The target is a BFN domain-containing protein from Methanomicrobiales, and the sequence shown may be only one domain of it.

Target sequence: MELVTCQVQGVYFASSEFGVAPVVLLETPEHLYIPIFIGIYEAISINNALNGPRSARPMTHDLFADTLQQLGATIREVTIDTLEDGVYYATISLDFGSGDLSIDCRPSDGIALAVRLQSPVLVDDMLLKDAAVPSDMLPEMRDIDAGFG

The starting binder was a 79-residue helical minibinder.

Starting binder sequence: SLEKLIKIFKGASKRFREKFKEKGLDLETITLEELDEFFDELIEDYFNDPFFDDEEYEDLIKDQNQFMLLRKLIYRREQ

Backbone model:
């Protein structure tokens, strides 16, 4: 399995032509993009981690990241490795000193934690060949912050 | 790669697949414009559904991801 480190480029709403569901874009070193459609609450969480929260209310991912840090655990990486029937799958690799754990998760949850903890996000090379596109193939997208005003 | 298109299509929700067939669309010949129009109509159907629930929301997310995969292949075909 070959893995490619990707940047979490941003979180957006798809244009009205493609619905109102939010999407996270991952960017490869070659400037290709993987659009992953996710739920609204997960999108807000990732956006808060990238751009700072709009509200003082704590989110579940904030508590999760704080708990990991207080326990001395780190996220070595989050890997997005499988797409099955429109569902992306990810794995969180945890390091807690005395051992390692791999935890299956939704990409949205893994990304939300990885951004907070400054951990790398990796994508399987074969998945990139199937899903990654240059920017001119992406539909119109609006910054999620513009949608919340 | 008609085989890839068929695989992606089969992974879409029942609503996606049934609407595609109802509109008489053909994976082998569909244009990018027709695909984009089809998907706009599908999204409208989701939001007009009075029985929309968590399961339908998950199908919507799945269909958006499958749409992007189909769109990539059809875009390349038109190049």
């Amino acid at each position: 399995m070959e893995l490619v480190t990707c940047q979490v480029q941003g979180v957006y709403f798809a244009s009205s032509e493609f619905g109102v569901a939010p999407v996270v874009l991952l960017e490869t070193p070659e400037h290709l993009y993987i659009p992953i459609f996710i739920g609204i609450y997960e999108a807000i969480s990732i956006n808060n981690a990238l751009n700072g929260p709009r509200s003082a209310r704590p989110m579940t991912h904030d508590l999760f990241a704080d708990t990991l840090q207080q326990l001395g655990a780190t996220i070595r990486e989050v890997t997005i490795d499988t797409l099955e029937d429109g569902v992306y799958y990810a794995t969180i690799s945890l390091d807690f000193g005395s051992g390692d754990l791999s935890i299956d998760c939704r990409p949205s949850d893994g990304i939300a934690l990885a951004v907070r903890l400054q951990s790398p996000v990796l994508v399987d090379d074969m998945l990139l060949k199937d899903a990654a596109v240059p920017s001119d193939m992406l539909p119109e997208m609006r910054d999620i912050d513009a949608g919340f005003g | 790669s008609l085989e890839k298109l068929i695989k992606i299509f089969k992974g879409a929700s029942k609503r996606f697949r049934e609407k595609f067939k109802e509109k008489g669309l053909d994976l082998e010949t569909i244009t990018l414009e027709e695909l984009d129009e089809f998907f706009d109509e599908l999204i409208e159907d989701y939001f007009n559904d009075p029985f929309f629930d968590d399961e339908e929301y998950e199908d919507l997310i799945k269909d958006q991801n499958q749409f992007m995969l189909l769109r990539k292949l059809i875009y390349r075909r038109e190049q």

Two binder helices did nearly all the work in the starting pose. Helix 3 placed F39 and I43 against target F18, a loop residue, with D40 beside target E17. Helix 4 supplied the longer contact surface. Near its beginning, Y57 lay against target G39 and hydrogen-bonded to the backbone of target I40. Midway, K62, N65 and Q66 met the target loop at D85 and G86, and N65 also hydrogen-bonded to the backbone of target F37. Further along, M68 sat among target P35, F37 and P139, while K72 hydrogen-bonded to the backbone of target K129, D130 and A132. Y75 closed the far end against target M137. The target surface was therefore mixed: greasy patches, exposed backbone and several acidic residues.

The structures were computed, and so were the binding outcomes, which rest on how the predicted interfaces scored; nothing here was measured.

**Y57→E with M68→F**

The Y57→E, M68→F variant was predicted to show stronger binding than the running best, which at this point was the starting design. Both substitutions were carried forward. M68 had touched target P35, F37 and P139; F68 kept the two prolines and added V133, plausibly because a flat aromatic ring suits that apolar pocket. At position 57, tyrosine's hydrogen bond to target I40 disappeared and glutamate made only slight contact with target G39. The contacts therefore don't show what E57 contributed, and the pair was not separated.

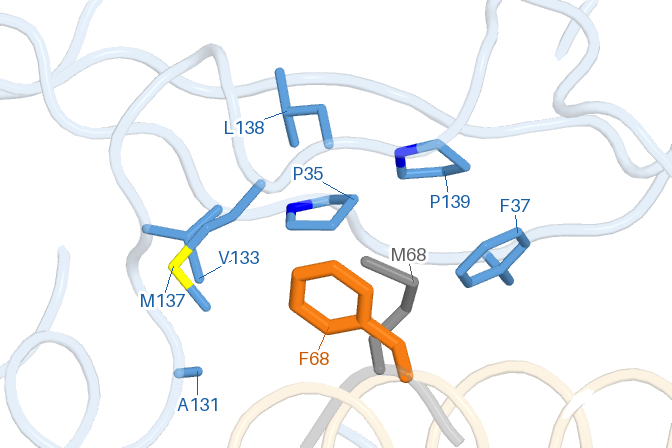
Close-up of M68→F, with the old side chain in gray, the new one in orange and target residues including P35, V133 and P139 in blue. In every panel, a dashed line is a polar contact in that particular model; the text follows the consensus of the predictions, so the two can differ.

**F67→W with Y75→K**

Following F67→W and Y75→K, this binder was predicted to bind the target more strongly, and both substitutions joined the running best. F67 had held no consistent target contact in the previous pose, whereas W67 reached target F37 and P139. K75 kept Y75's contact with target M137 and added a hydrogen bond to the backbone of D136. A positive charge near that acidic residue probably helps, as may the larger aromatic at 67, but the two gains can't be weighed separately.

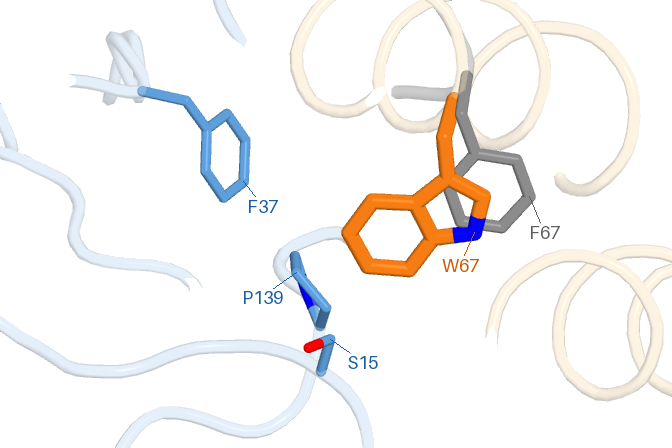
Close-up of F67→W, with target residues S15, F37 and P139.

**D40→E with W67→Y**

Within the binder, the D40→E and W67→Y changes were predicted to decrease its affinity for the target by a large margin, so D40 and W67 stayed. D40 had hydrogen-bonded to target S16; E40 lost that bond and brought its negative charge close to target E17. Y67 no longer held target F37 or P139, and neighboring N65, Q66 and R71 each lost a contact. Like charges meeting at E17 probably hurt, though the loss of tryptophan may have mattered as much.

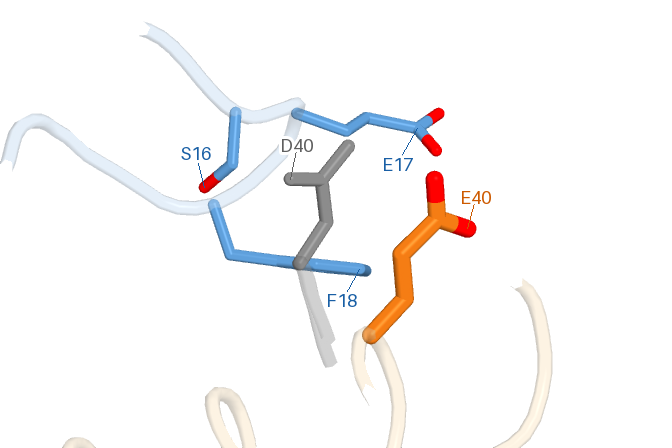
Close-up of D40→E, with target residues S16, E17 and F18.

**Q64→E with K72→Y**

So, the Q64→E, K72→Y variant versus the running best: the variant was predicted to bind more weakly, and neither substitution was kept. E64 still touched target F37 but gave up A21. K72 had combined a hydrogen bond to the backbone of target D130 with contact at V133. Y72 held V133 and gained M137, but lost the hydrogen bond. Losing a positive charge beside an acidic residue is a likely part of the cost, though the change at 64 may share it.

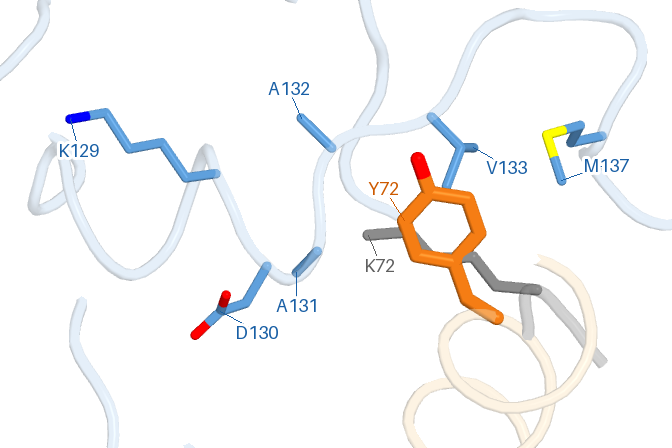
Close-up of K72→Y, with target residues K129, D130, A131, A132, V133 and M137.

**F47→Y**

Benchmarked against the running best, the F47→Y variant was predicted to rank about equally for binding, and F47 was retained. This helix 3 residue lay at the margin of the interface, with only light contact to target F18, G19 and V20. Y47 had the same light contacts. The added hydroxyl found no partner in the model, which fits the flat result.

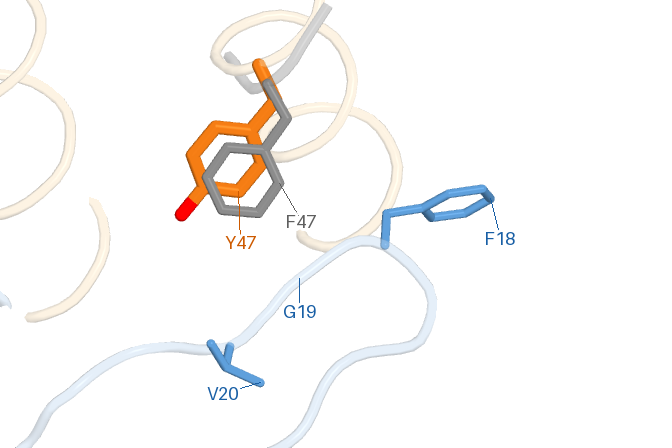
Close-up of F47→Y, with target residues F18, G19 and V20.

**E44→D**

For the binder in complex with the target, E44→D was predicted to be a roughly affinity-neutral change, and E44 stayed in the running best. E44, also on helix 3, rested against target F18, and the shorter D44 did the same. The substitution preserved both the negative charge and the contact, so little difference would be expected.

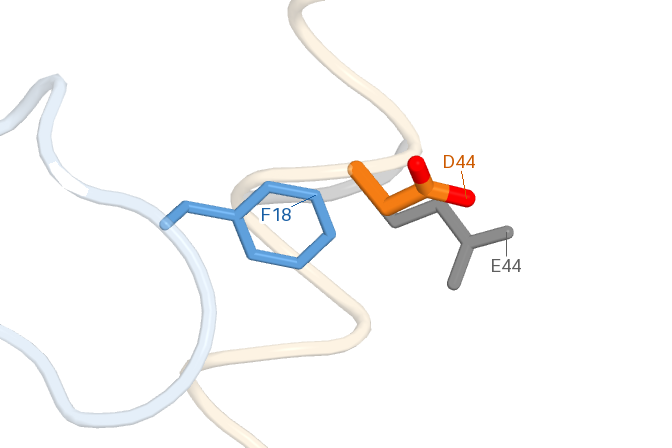
Close-up of E44→D, with target residue F18.

**G11→E with E44→K**

The G11→E, E44→K variant was predicted to show far weaker binding than the running best, and both original residues were kept. G11, on helix 1, had only grazed target D85, while E44 rested against target F18. The model didn't place this variant reliably on the target, so its new contacts can't be read. E11 would bring a negative charge toward acidic D85, a plausible source of trouble, but the result doesn't separate it from the charge reversal at 44.

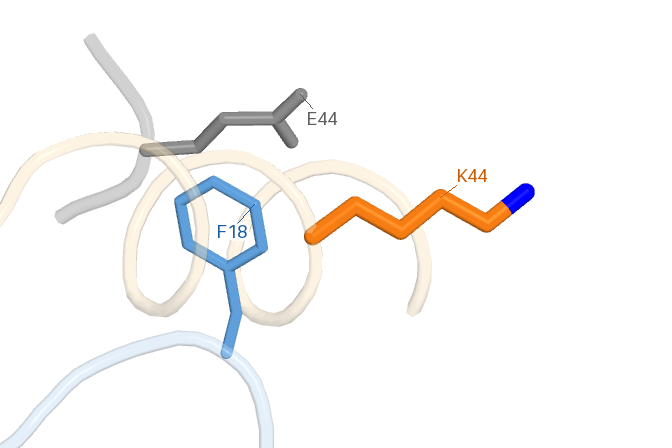
Close-up of E44→K, laid onto the earlier design's pose, with target residue F18.

**Q64→G**

Following Q64→G, this binder was predicted to bind the target more strongly, and G64 was carried forward. Q64 had lain against target A21 and F37; G64 barely reached F37. Around it, however, F39 now met target F37, I43 met A21, and E57 sat against G39. Removing the side chain probably left room for helix 3 to come closer. Here a single substitution isolated the effect, and fewer contacts at one position accompanied more at others.

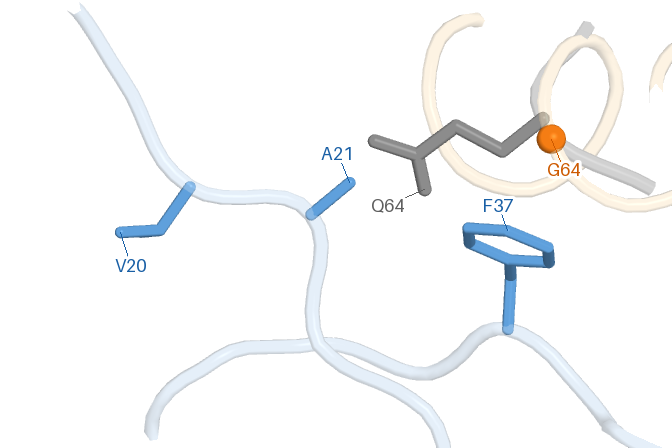
Close-up of Q64→G, with target residues V20, A21 and F37.

**K62→T with G64→P**

Within the binder, the K62→T and G64→P changes were predicted to decrease its affinity for the target severely, so K62 and G64 remained. K62 had lain along target D85 and G86, and G64 had just touched F37. No dependable pose emerged for the variant, leaving no new contacts to interpret. Proline fits poorly in the middle of a helix, which may account for much of this, although the loss of lysine's positive charge near D85 came with it.

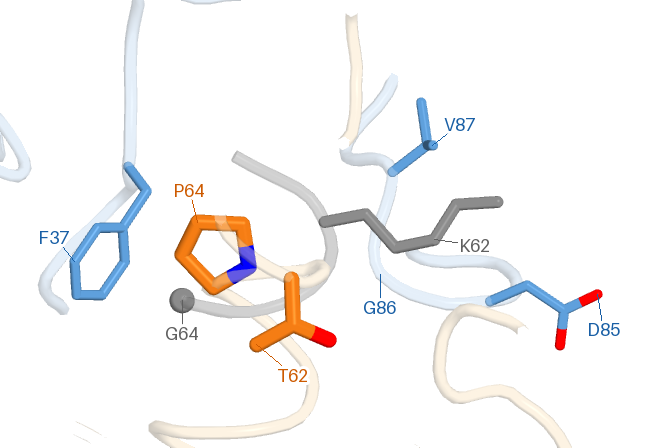
Close-up of K62→T and G64→P, laid onto the earlier design's pose, with target residues F37, D85, G86 and V87.

**I61→A**

So, the I61→A variant versus the running best: they were predicted to bind about the same, and I61 was retained. I61 on helix 4 touched target F37 and I38. A61 kept both contacts despite its much smaller side chain, suggesting that the isoleucine's extra bulk contributed little here.

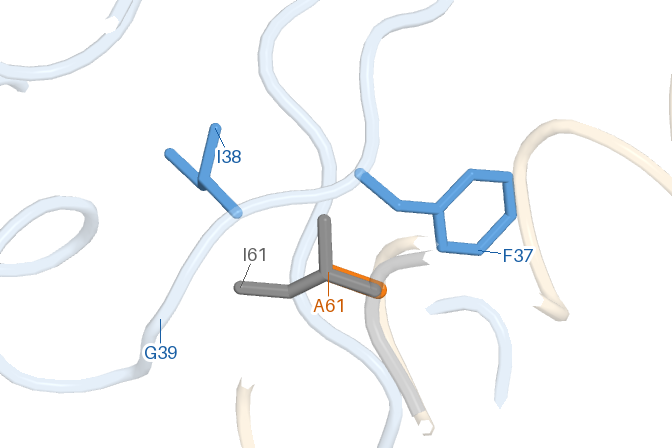
Close-up of I61→A, with target residues F37, I38 and G39.

**K62→Y with G64→Y**

Benchmarked against the running best, the K62→Y, G64→Y variant was predicted to rank far lower for binding, and neither tyrosine was kept. Y62 gave up target D85 and G86 for a faint touch at V87. Y64 gained target A21 and F37, but F39 and I43 lost those same residues, and F47 lost V20. Bulk at 64 probably displaced helix 3. A new salt bridge between binder K4 and target D130 evidently didn't compensate, and the share due to K62 remains unknown.

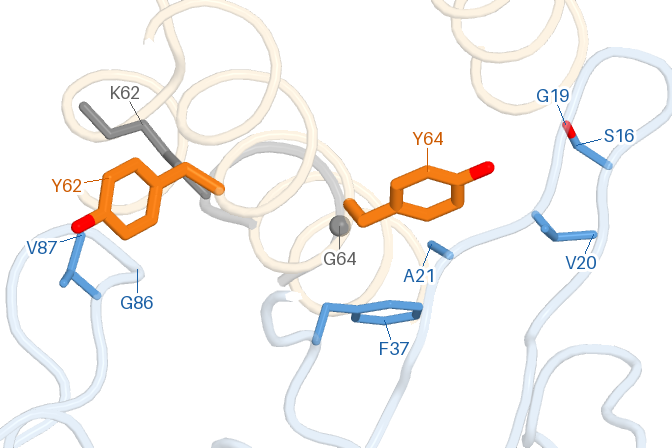
Close-up of K62→Y and G64→Y, with target residues including A21, F37, G86 and V87.

**E44→M**

For the binder in complex with the target, E44→M was predicted to be an approximately affinity-neutral change, and E44 stayed. M44 rested against target F18 just as E44 had. Removing the negative charge made little difference, so the charge itself seems dispensable at this position.

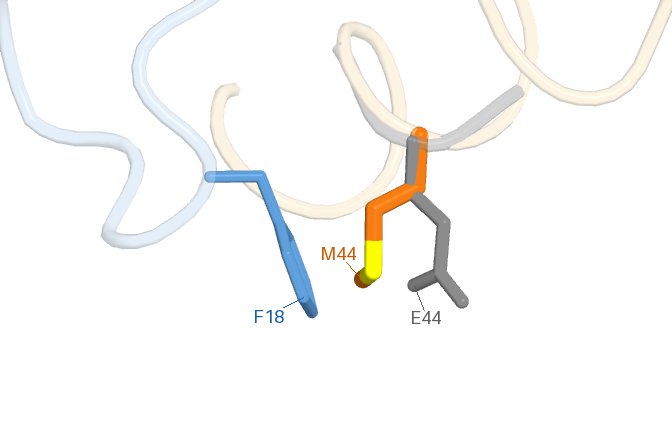
Close-up of E44→M, with target residue F18.

**G11→N with F47→Q**

The G11→N, F47→Q variant was predicted to show binding roughly on par with the running best, and both original residues were kept. N11 made firmer contact with target D85 than G11 had. Q47 exchanged F47's contacts with target G19 and V20 for a hydrogen bond to the backbone of F18. Elsewhere, F39, N65 and Q66 each lost a contact. These gains and losses may have offset one another; the combined result can't show whether either substitution mattered alone.

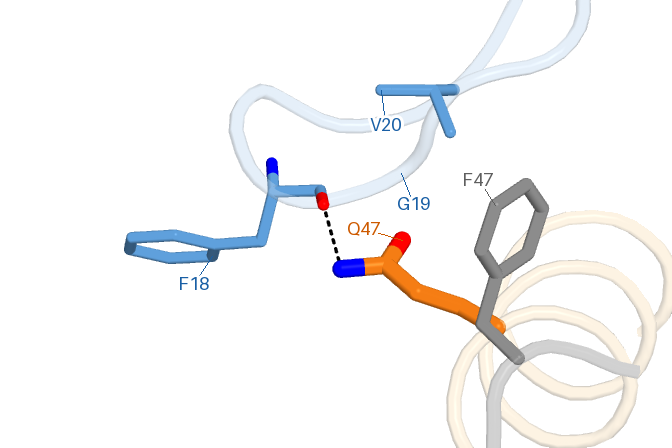
Close-up of F47→Q, with target residues F18, G19 and V20.

**F39→A with E57→V**

Following F39→A and E57→V, this binder was predicted to bind the target more weakly, and the running best kept F39 and E57. F39 had touched target F37; the small A39 lay near E17 instead. E57 had contacted target G39 and hydrogen-bonded to the backbone of I40, despite sitting near the like-charged E42. V57 made no consistent contact. Valine's side chain cannot hydrogen-bond, a likely loss, but the missing aromatic at 39 may have contributed too.

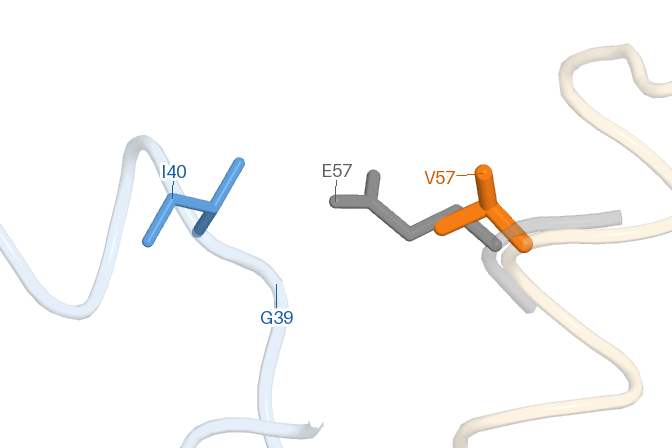
Close-up of E57→V, with target residues G39 and I40.

**E44→Y**

Within the binder, the E44→Y change was predicted to leave its affinity for the target about the same, and E44 was retained. Y44 stayed against target F18, while nearby I43 lost its contact with A21. An aromatic side chain facing F18 might have been expected to help, but the prediction showed no clear advantage.

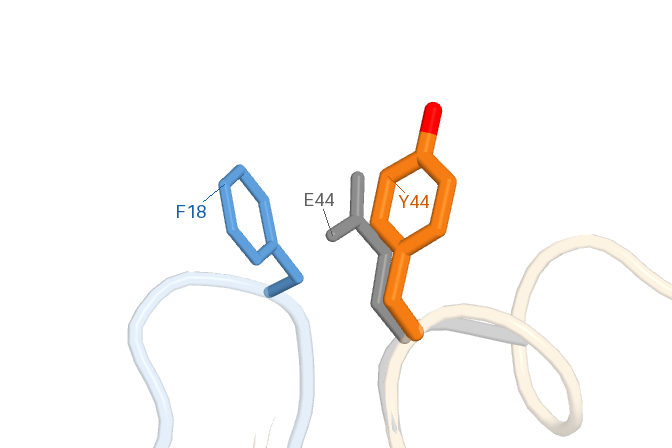
Close-up of E44→Y, with target residue F18.

**R71→I with K72→F**

So, the R71→I, K72→F variant versus the running best: the variant was predicted to bind much more weakly, and R71 and K72 stayed. R71 had hydrogen-bonded to the backbone of target M137 and lain against P139; I71 held neither. K72 had hydrogen-bonded to the backbone of target K129, D130 and A132. F72 kept V133 and added M137, but no hydrogen bonds. Two apolar side chains probably couldn't replace that polar network, though the result doesn't apportion the damage.

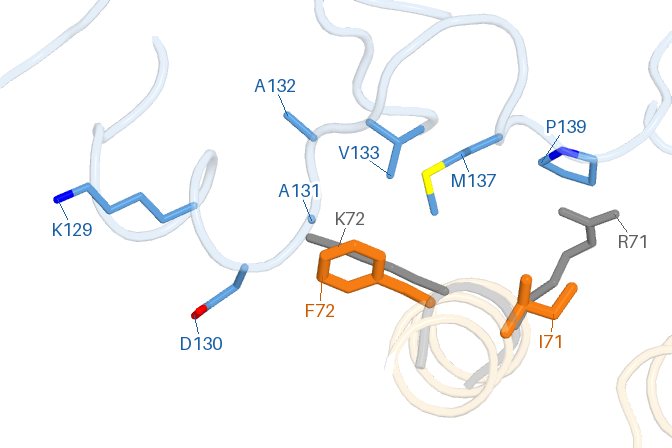
Close-up of R71→I and K72→F, with target residues including K129, D130, A132, V133, M137 and P139.

**N65→V with K75→I**

Benchmarked against the running best, the N65→V, K75→I variant was predicted to rank lower for binding, and neither substitution was kept. V65 still touched target F37, G86 and Y88, but N65's hydrogen bonds to the backbone of F37 and G86 were gone. I75 likewise kept M137 and lost the hydrogen bond to D136's backbone. The shared loss of polar side chains is the likely reason, without showing which position mattered more.

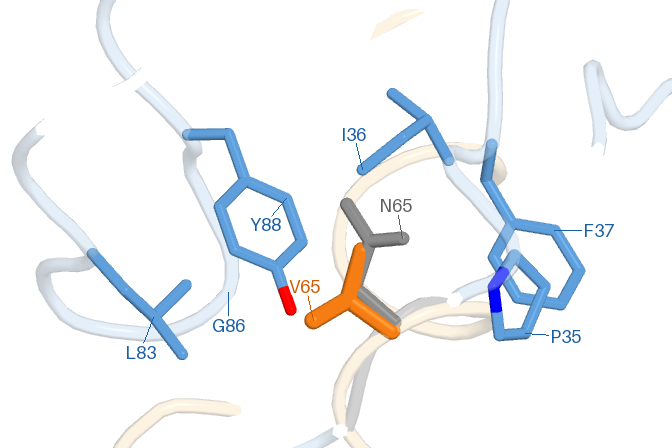
Close-up of N65→V, with target residues P35, I36, F37, L83, G86 and Y88.

**I43→L with F47→Y**

For the binder in complex with the target, I43→L with F47→Y was predicted to be a nearly affinity-neutral change, and I43 and F47 stayed. L43 kept I43's contacts with target G19 and A21. Y47 kept G19 and V20 and added a hydrogen bond to V20's backbone, while F39 lost F37. Leucine is close to isoleucine in size and polarity, consistent with the small effect.

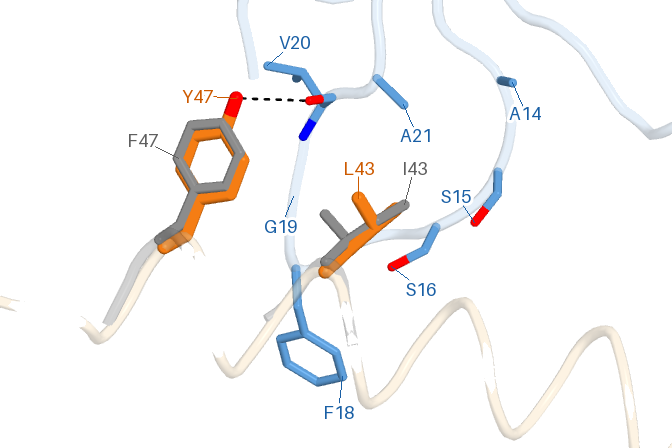
Close-up of I43→L and F47→Y, with target residues including F18, G19, V20 and A21.

**I43→T with I61→F**

The I43→T, I61→F variant was predicted to show weaker binding than the running best, and both isoleucines were retained. T43 only brushed target G19 and V20, losing A21. F61 kept F37 and I38 and added G39, yet E57 lost both its contact with G39 and its hydrogen bond to I40. Threonine's more polar side chain probably suits this apolar spot less well, but the larger ring at 61 may also have disturbed its neighbor.

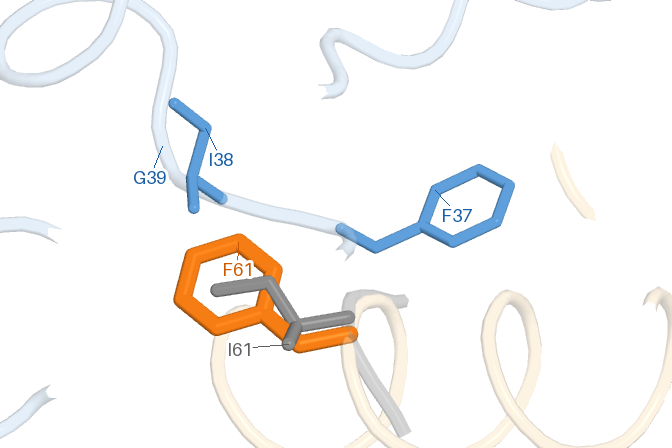
Close-up of I61→F, with target residues F37, I38 and G39.

**The design that stood**

The overall best was the variant reached with Q64→G. It carried five substitutions relative to the start: Y57→E, Q64→G, F67→W, M68→F and Y75→K. It was predicted to bind far more strongly than the starting design, with a confidently modelled interface.

Final binder sequence: SLEKLIKIFKGASKRFREKFKEKGLDLETITLEELDEFFDELIEDYFNDPFFDDEEEEDLIKDGNQWFLLRKLIKRREQ

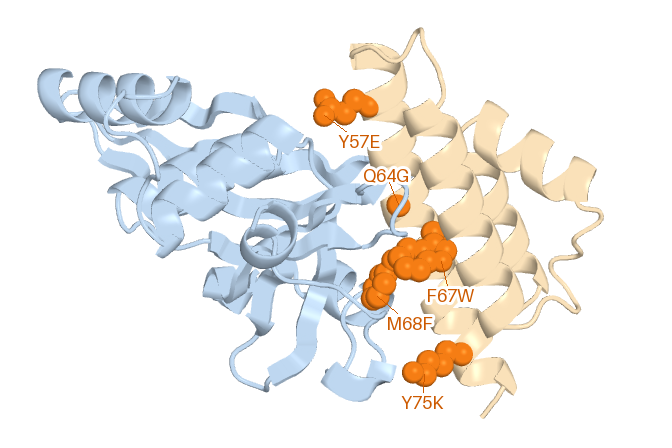
The whole final complex, with the target in pale blue, the binder in pale orange and the side chains that differ from the start shown as orange spheres.

**What this target wants from a binder**

The predictions favor a helix 4 that alternates apolar contacts with side chains able to hydrogen-bond to exposed target backbone. Aromatics suit the greasy patch around target P35, F37, V133 and P139: W67 and F68 both arrived in improved variants, though each came with a partner. Tyrosine at 67 accompanied a large loss, also in a pair.

Polar side chains appear to matter at N65, R71, K72 and K75. Apolar replacements there kept some contacts but lost hydrogen bonds, and every variant containing them was predicted to be weaker. K72 has the most support, since tyrosine and phenylalanine both accompanied losses, though never alone. Lysine at 62 also looks worth keeping beside target D85 and G86, with the same caution about paired changes. E57 is best kept for its contacts with target G39 and I40, even with E42 nearby.

Position 64 favors almost no side chain. Glycine improved the prediction by itself, while glutamate, proline and tyrosine all appeared in weaker variants. Avoid bulk here, and avoid proline within the helix.

On helix 3, keep an apolar residue at 43, where leucine was tolerated alongside F47→Y, and preferably the aromatic F39. Keep D40 near target S16 rather than extending the acid toward E17. Positions 44, 47 and 61 offer more freedom: E44 tolerated aspartate, methionine and tyrosine, F47 tolerated tyrosine, and I61 tolerated alanine. Lysine at 44 remains doubtful, since it was tried only with G11→E. Above all, the predictions favor protecting the hydrogen bonds to target backbone before adding more greasy surface.